Side-chain requirements of a minibinder against a C-deglycosylation enzyme beta subunit

The target is the beta subunit of a C-deglycosylation enzyme from Intrasporangiaceae, of which the sequence studied here may represent a single domain. The site is formed mostly by loops and presents basic, acidic and hydrophobic side chains to a helical minibinder of 65 residues.

Target sequence: MGWELREDALGAAPRGFSLRVGLPWMRSLPLSCVLQLAVTIDGRRLSDTDLRVRLHGLERSLTELAASTEWWFVQDRLVVTGPLDVCHGREHEVEVSMQLLLPYLSAGPGQAAVLPFQLRRRLRLGDSTHPGTFRDVS

Starting binder: SSETERKEDAIDEWKYWLDKNIDKVTVKTKAPWNKFRSLLKDAGFSDKEIRKIVEEYKMMLLLNQ

Backbone model:
């Protein structure tokens, strides 16, 4: 199920791509609960050091997530960017994986559960420059 | 597309409602799940898709309880 990746989630960015990611859990979580975030586009996994994450106007590296005091609400889209160019008019296979630390779910005495999530969807780069028409009518 | 957007909106609407009402829902409480099924059907999901999506949310709820 990839509905956390909406049809327009993939975009172009100055450094390559941008990807808006919805929370794959039913309750809002601290951003520090997001572990092992990874993005793969067309079978090419982005290096962890190449990814940046923006939420509520603040951009950070993957290693900075653990210290974040921000919450990822169910309404939020986490914006992930990375240095891989995406092509107009073409579908890309997009995969996002992460682990979520679920503080309300016990894995044992004094231990919170950590669960893996995988989001996969074929996404087209939005075409706001579509000649002479509203794109949403197509 | 408008169909895809309606489907995405339906799932988001359920997530927003569930986040606010999670203490009122178990896998056995029929009314919330019937509401979810109706929301998905109205958005254009097939019966097969609806069954799969509802099962996924019920599994997440069991893990959260």

All structures and changes in binding described here are computational predictions, and none has been confirmed by measurement.

In the starting model, the binder's first helix runs past the target's Trp3, Arg6, Glu7, Val74, Gln75, Arg77 and Arg121. The far end of that helix and part of the third meet the target loop bearing Trp25, Met26 and Arg27. Each round modifies the baseline, meaning the best design so far, and is judged against it. Substitutions are always in the binder.

In round 1, Met60→Ile is predicted to render the binder less potent than the baseline. Methionine at this third-helix position packs against the target's Trp25 and Met26. Isoleucine keeps both partners and also touches the target's Met1, while elsewhere the binder's Glu5 pairs with target Arg135 and its Glu56 hydrogen-bonds to the backbone of target Met1. These gains do not explain the decline, although a rigid, β-branched side chain may suit the helix less well than flexible methionine. Met60 stays.

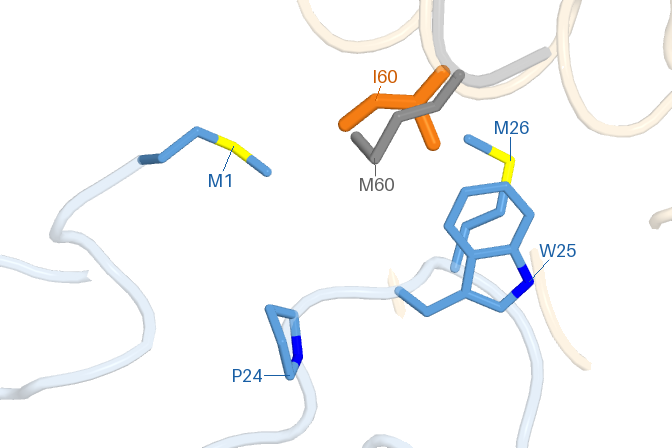
Met60→Ile beside the target's Met1, Pro24, Trp25 and Met26, with the old side chain in gray, the new one in orange and target residues in blue. Dashes in these pictures mark polar contacts in a single prediction; the text counts only contacts that most of the models share.

When Thr4→His is introduced in round 2, predicted binding is weakened. Threonine, early in the first helix, both packs on the target's Glu7 and hydrogen-bonds to it. Histidine retains only the packing, and a new hydrogen bond from the backbone of binder Asp12 to target Gln75 does not compensate. A small hydroxyl group probably fits beside the carboxylate more easily than an imidazole ring does, and threonine is kept.

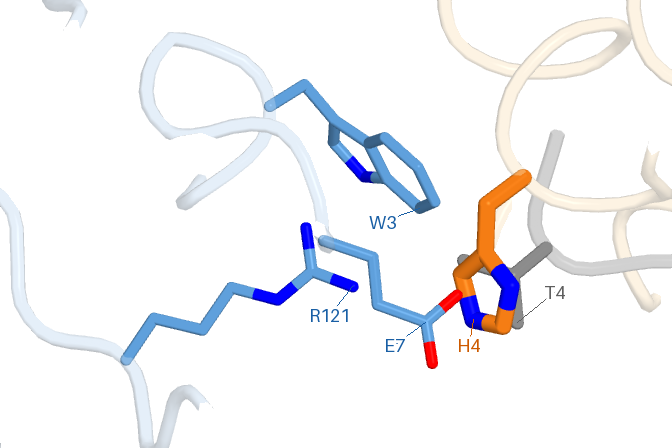
Thr4→His with the target's Trp3, Glu7 and Arg121.

Where Leu61→Phe is made, in round 3, the computed affinity is essentially preserved. Both side chains pack from the third helix onto the target's Met26, and the binder's Met60 picks up a contact with target Met1. The methionine seems to accept an aromatic partner as readily as an aliphatic one. With no clear gain, the baseline is unchanged.

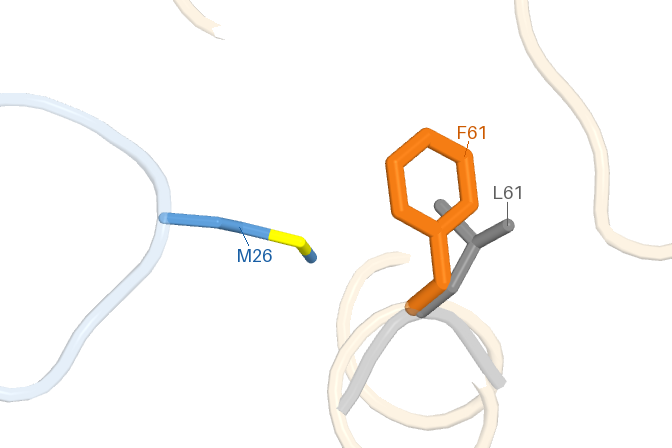
Leu61→Phe next to the target's Met26.

The Leu63→Phe change of round 4 does not appreciably alter the modelled affinity. Leucine, near the end of the third helix, rests on the target's Leu105, and phenylalanine extends this contact to Leu115 on a target strand. The added hydrophobic contact may be too peripheral to matter, and the substitution is not adopted.

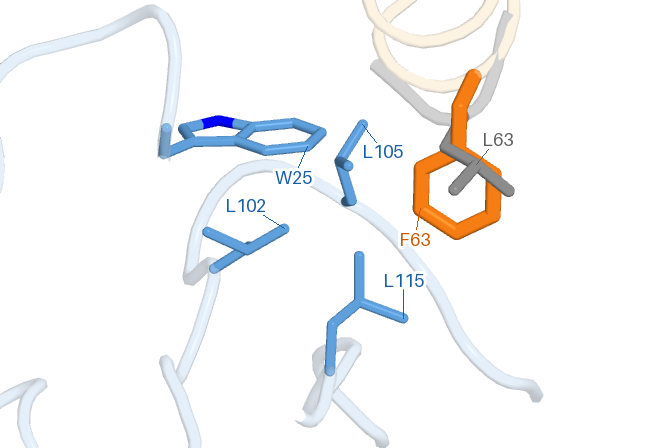
Leu63→Phe among the target's Trp25, Leu102, Leu105 and Leu115.

In round 5, Asp9→Arg is expected to make the binder less potent. The first-helix aspartate forms a salt bridge with the target's Arg6, whereas arginine finds no stable partner. The neighbouring binder residue Glu8 loses its own bridge to Arg6 as well. A positive charge placed beside the target's guanidinium group plausibly disturbs the whole acidic cluster around it, and Asp9 is retained.

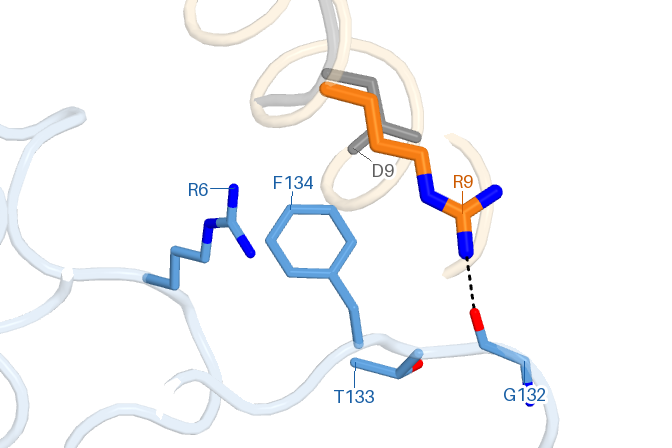
Asp9→Arg with the target's Arg6, Gly132, Thr133 and Phe134.

When Asp12→His is introduced in round 6, predicted binding is greatly weakened. Aspartate, one helical turn beyond position 9, forms salt bridges with the target's Arg6 and Arg77. With histidine, the binder can no longer be placed reliably on the target, so no new contacts can be described. The likely cause is that a bulkier, mostly neutral ring cannot replace a carboxylate shared between arginines. The baseline stands.

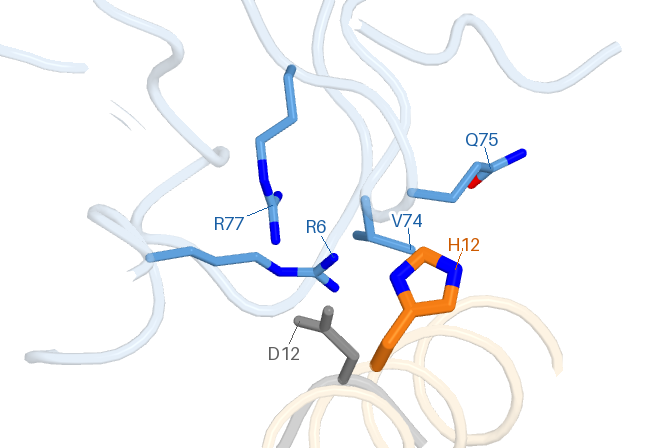
Asp12→His with the target's Arg6, Val74, Gln75 and Arg77.

Round 7 combines Asp12→Asn with Leu61→Asp, and the computed affinity slips. Asparagine resembles aspartate in shape but lacks its charge, and it only grazes the target's Arg6 and Arg77. Aspartate at position 61 likewise makes little contact with target Met26, a hydrophobic residue with little to offer a carboxylate. The binder's Trp14 now packs on Met26, but its Ile22 no longer does, and its Thr4 and Glu8 lose packing and a hydrogen bond, respectively, with target Glu7. Either substitution could be responsible, and neither is carried forward.

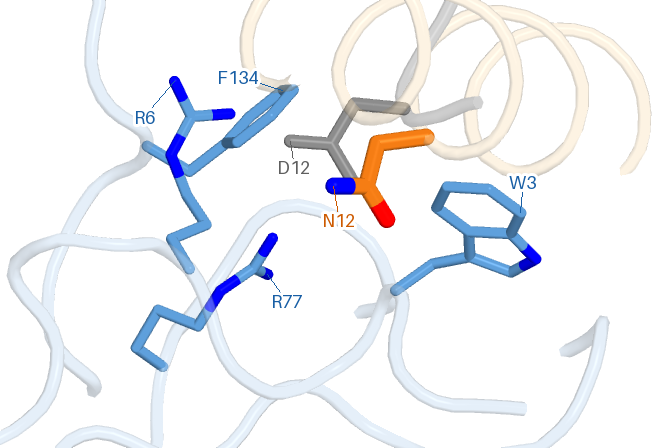
The Asp12→Asn substitution with the target's Trp3, Arg6, Arg77 and Phe134.

The Asn64→Gln change of round 8 increases the binder's predicted affinity. Asparagine, at the end of the third helix, packs on the target's Met26 and Arg27. Glutamine keeps this packing and adds a hydrogen bond to target Trp25. Its extra methylene group presumably supplies the reach needed to engage more of the loop. This design becomes the baseline.

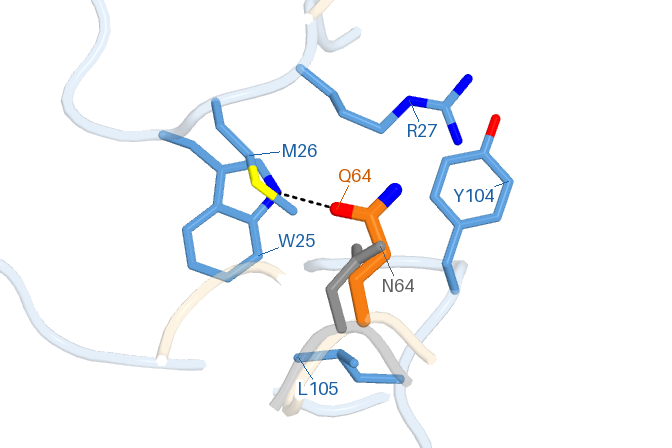
Asn64→Gln with the target's Trp25, Met26, Arg27, Tyr104 and Leu105.

In round 9, Arg51→Lys is predicted to leave the binder about as potent as the new baseline. Neither side chain makes a lasting contact with the target from this third-helix position, and the exchange conserves the positive charge. The hydrogen bond from binder Thr4 to target Glu7, absent from the baseline model, reappears without evident benefit. Arg51 stays.

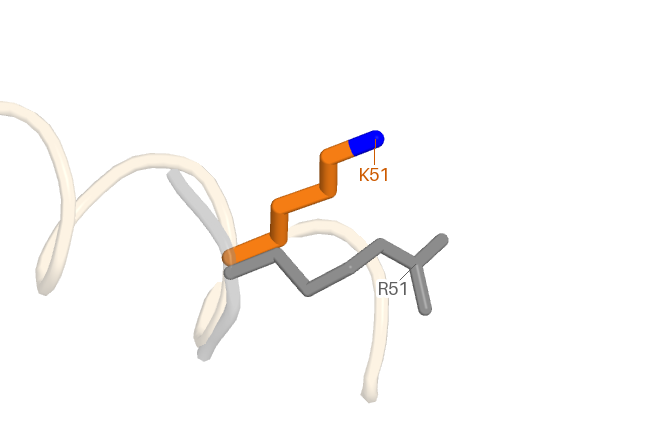
Arg51→Lys, with no target residue close enough to be drawn.

When Tyr57→Asn and Leu62→Ala are introduced together in round 10, predicted binding is improved. Both lie in the third helix. Tyrosine packs on the target's Met26 in the baseline, whereas asparagine scarcely reaches it, and position 62 has no persistent target contact before or after. The gains appear elsewhere: binder Asp23 forms a salt bridge with target Arg27, Gln64 packs on target Trp25, and Thr4 hydrogen-bonds to target Glu7, although binder Leu63 leaves target Leu105. Removing bulk may let the helices settle differently against the loop, but the effect cannot be assigned to either substitution alone. Both enter the baseline.

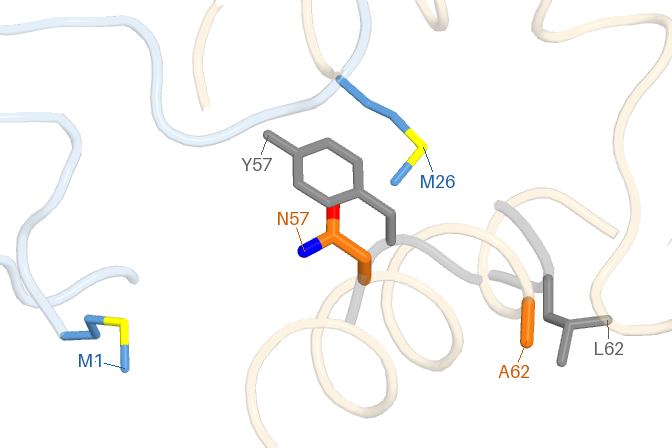
Tyr57→Asn and Leu62→Ala with the target's Met1 and Met26.

Where Glu56→Tyr is made, in round 11, the modelled affinity climbs. Glutamate has no regular partner on the target, whereas tyrosine packs on the target's Met1. One turn along the third helix, binder Met60 trades its contact with target Met26 for one with Phe117. Aromatic rings associate well with methionine, so the gain may come from covering hydrophobic surface that the carboxylate leaves unused, perhaps helped by the shift at Met60. Tyr56 is carried forward.

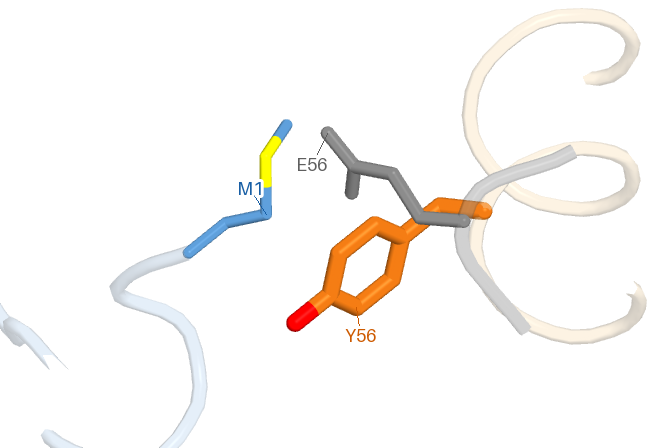
Glu56→Tyr beside the target's Met1.

The Leu61→Ile change of round 12 has little effect on the computed affinity. Isoleucine packs on the target's Met26 just as leucine does. Taken with the phenylalanine of round 3, this suggests that the contact tolerates hydrophobic side chains of varied shape. Leucine remains in the baseline.

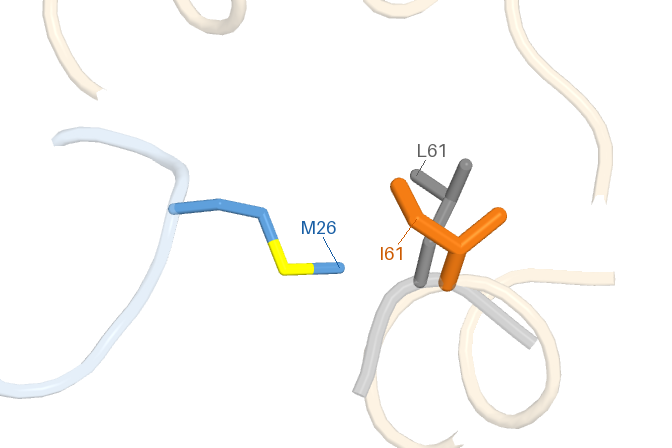
Leu61→Ile next to the target's Met26.

Round 13 returns to Asp9→Arg, which is predicted to render the present baseline far less potent. The salt bridge to the target's Arg6 is again given up, and this time no dependable bound arrangement emerges. Charge repulsion remains the natural interpretation, though the contacts do not show why the penalty exceeds that of round 5. The gains made in the meantime evidently cannot offset it, and Asp9 is kept.

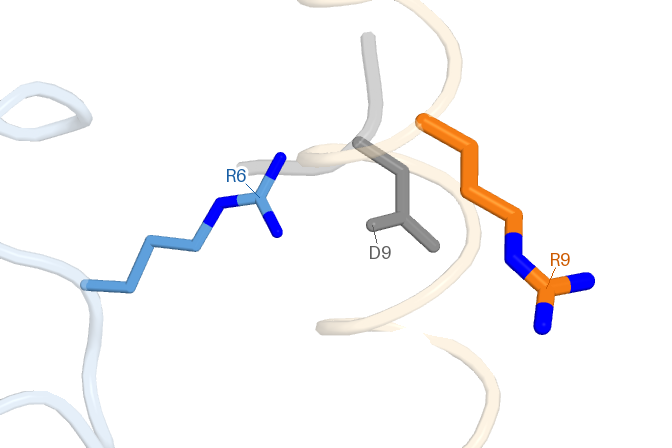
Asp9→Arg beside the target's Arg6.

When Phe45→Ile is introduced in round 14, binding is expected to weaken. Phenylalanine projects from a binder loop onto the target's Trp3. Isoleucine fails to hold that contact, and the binder's Lys7 loses its packing on the same tryptophan. The broad aromatic ring probably both reaches the indole and helps keep the adjoining first helix against it. Phe45 is retained.

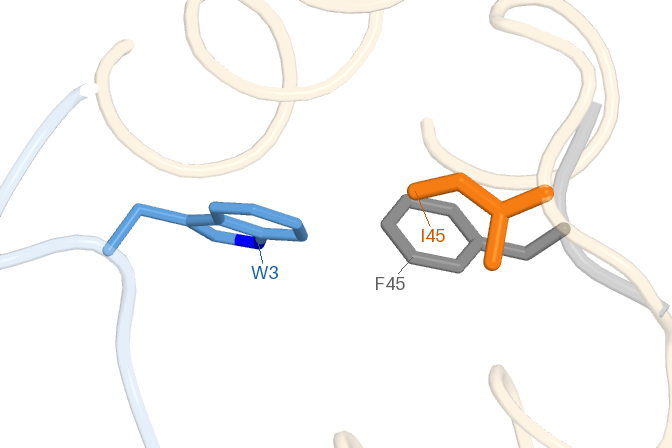
Phe45→Ile beside the target's Trp3.

Where Asp12→Met is made, in round 15, the predicted affinity falls steeply. Methionine cannot reproduce the salt bridges to the target's Arg6 and Arg77, and the binder's position on the target becomes uncertain. Histidine, asparagine and methionine all lack the negative charge, which points to charge as the common factor. The milder decline with asparagine hints that size also matters, though that design carries a second substitution. Aspartate stays.

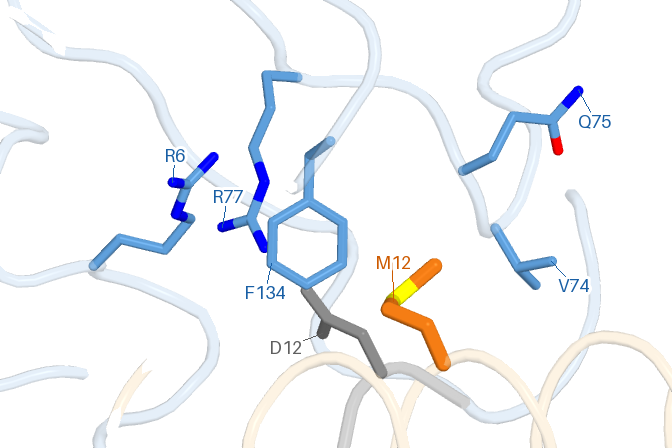
Asp12→Met with the target's Arg6, Val74, Gln75, Arg77 and Phe134.

The Tyr16→Arg change of round 16 decreases the modelled affinity. Tyrosine, in the first helix, lies across the target's Val74 and Gln75, while arginine keeps only the contact with Gln75. A flexible, charged side chain is probably a poorer cover for valine than a flat ring, and it also brings positive charge toward a basic part of the site. The substitution is not kept.

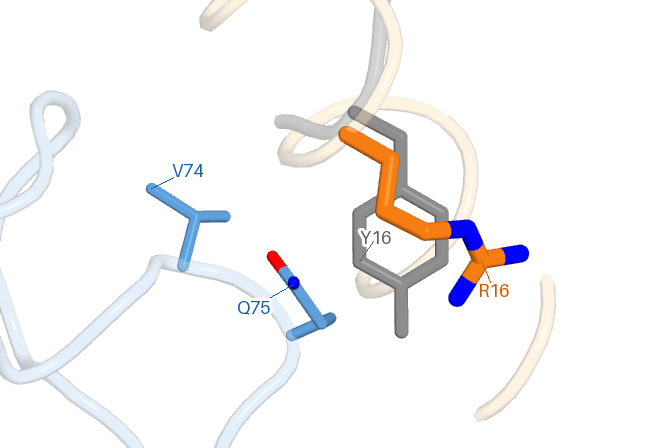
Tyr16→Arg with the target's Val74 and Gln75.

In round 17, Gln64→Trp is predicted to leave the binder's potency about the same. In this baseline glutamine packs on the target's Trp25, Met26 and Arg27, without the hydrogen bond seen in round 8. Tryptophan covers the same residues, and a new salt bridge from binder Asp19 to target Arg27 brings no clear advantage. Reaching across the loop therefore seems to matter more than the amide itself. Gln64 remains.

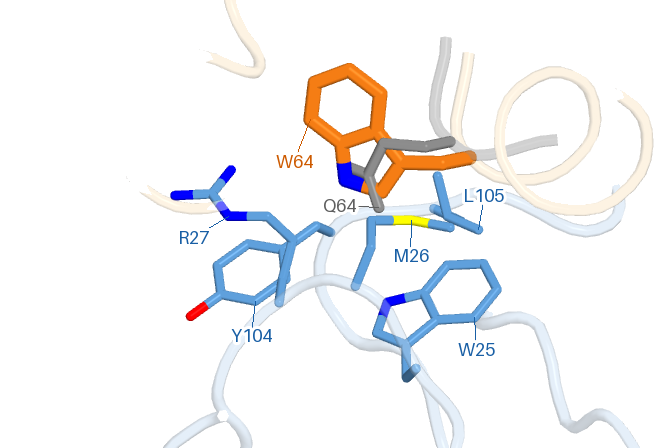
Gln64→Trp with the target's Trp25, Met26, Arg27, Tyr104 and Leu105.

The best design overall is the baseline established in round 11, which carries Glu56→Tyr, Tyr57→Asn, Leu62→Ala and Asn64→Gln, all in the third helix. It is predicted to bind far better than the starting design, and its interface is modelled with confidence.

Final binder: SSETERKEDAIDEWKYWLDKNIDKVTVKTKAPWNKFRSLLKDAGFSDKEIRKIVEYNKMMLALQQ

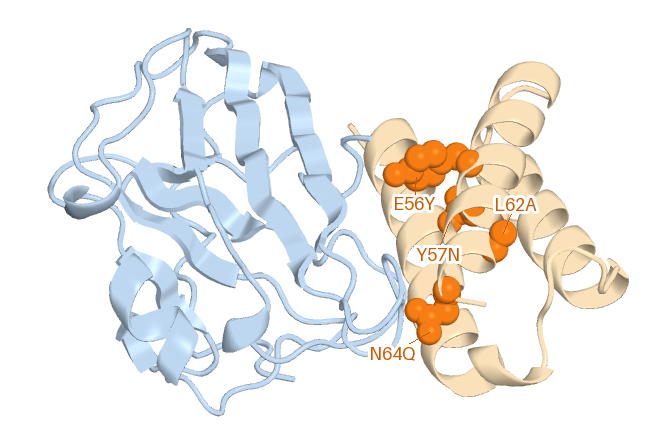
The final complex, with the target in pale blue, the binder in pale orange and the side chains that differ from the start as orange spheres.

The predictions favor a binder whose first helix answers the target's arginines with carboxylates. Asp12, paired with target Arg6 and Arg77, and Asp9, paired with Arg6, are the most sensitive positions tested. Glu8 and Asp23, though not varied, extend the pattern to target Arg121 and Arg27. Around this charged core, the models prefer aromatic rings at binder position 45 for target Trp3, at 16 for Val74 and Gln75, and at 56 for Met1, together with a small threonine at 4 beside Glu7.

On the third helix, they favor methionine at 60 against the target's Trp25 and Phe117, a hydrophobic residue at 61 against Met26, and a side chain at 64 long enough to span Trp25 to Arg27. Smaller residues at 57 and 62 are supported only as a pair, and extra bulk at 61, 63 or 64 brings no clear predicted gain. The changes to avoid, on this computed evidence, are loss of the negative charge at 12, a positive charge at 9 or 16, histidine at 4, and isoleucine in place of Phe45 or Met60.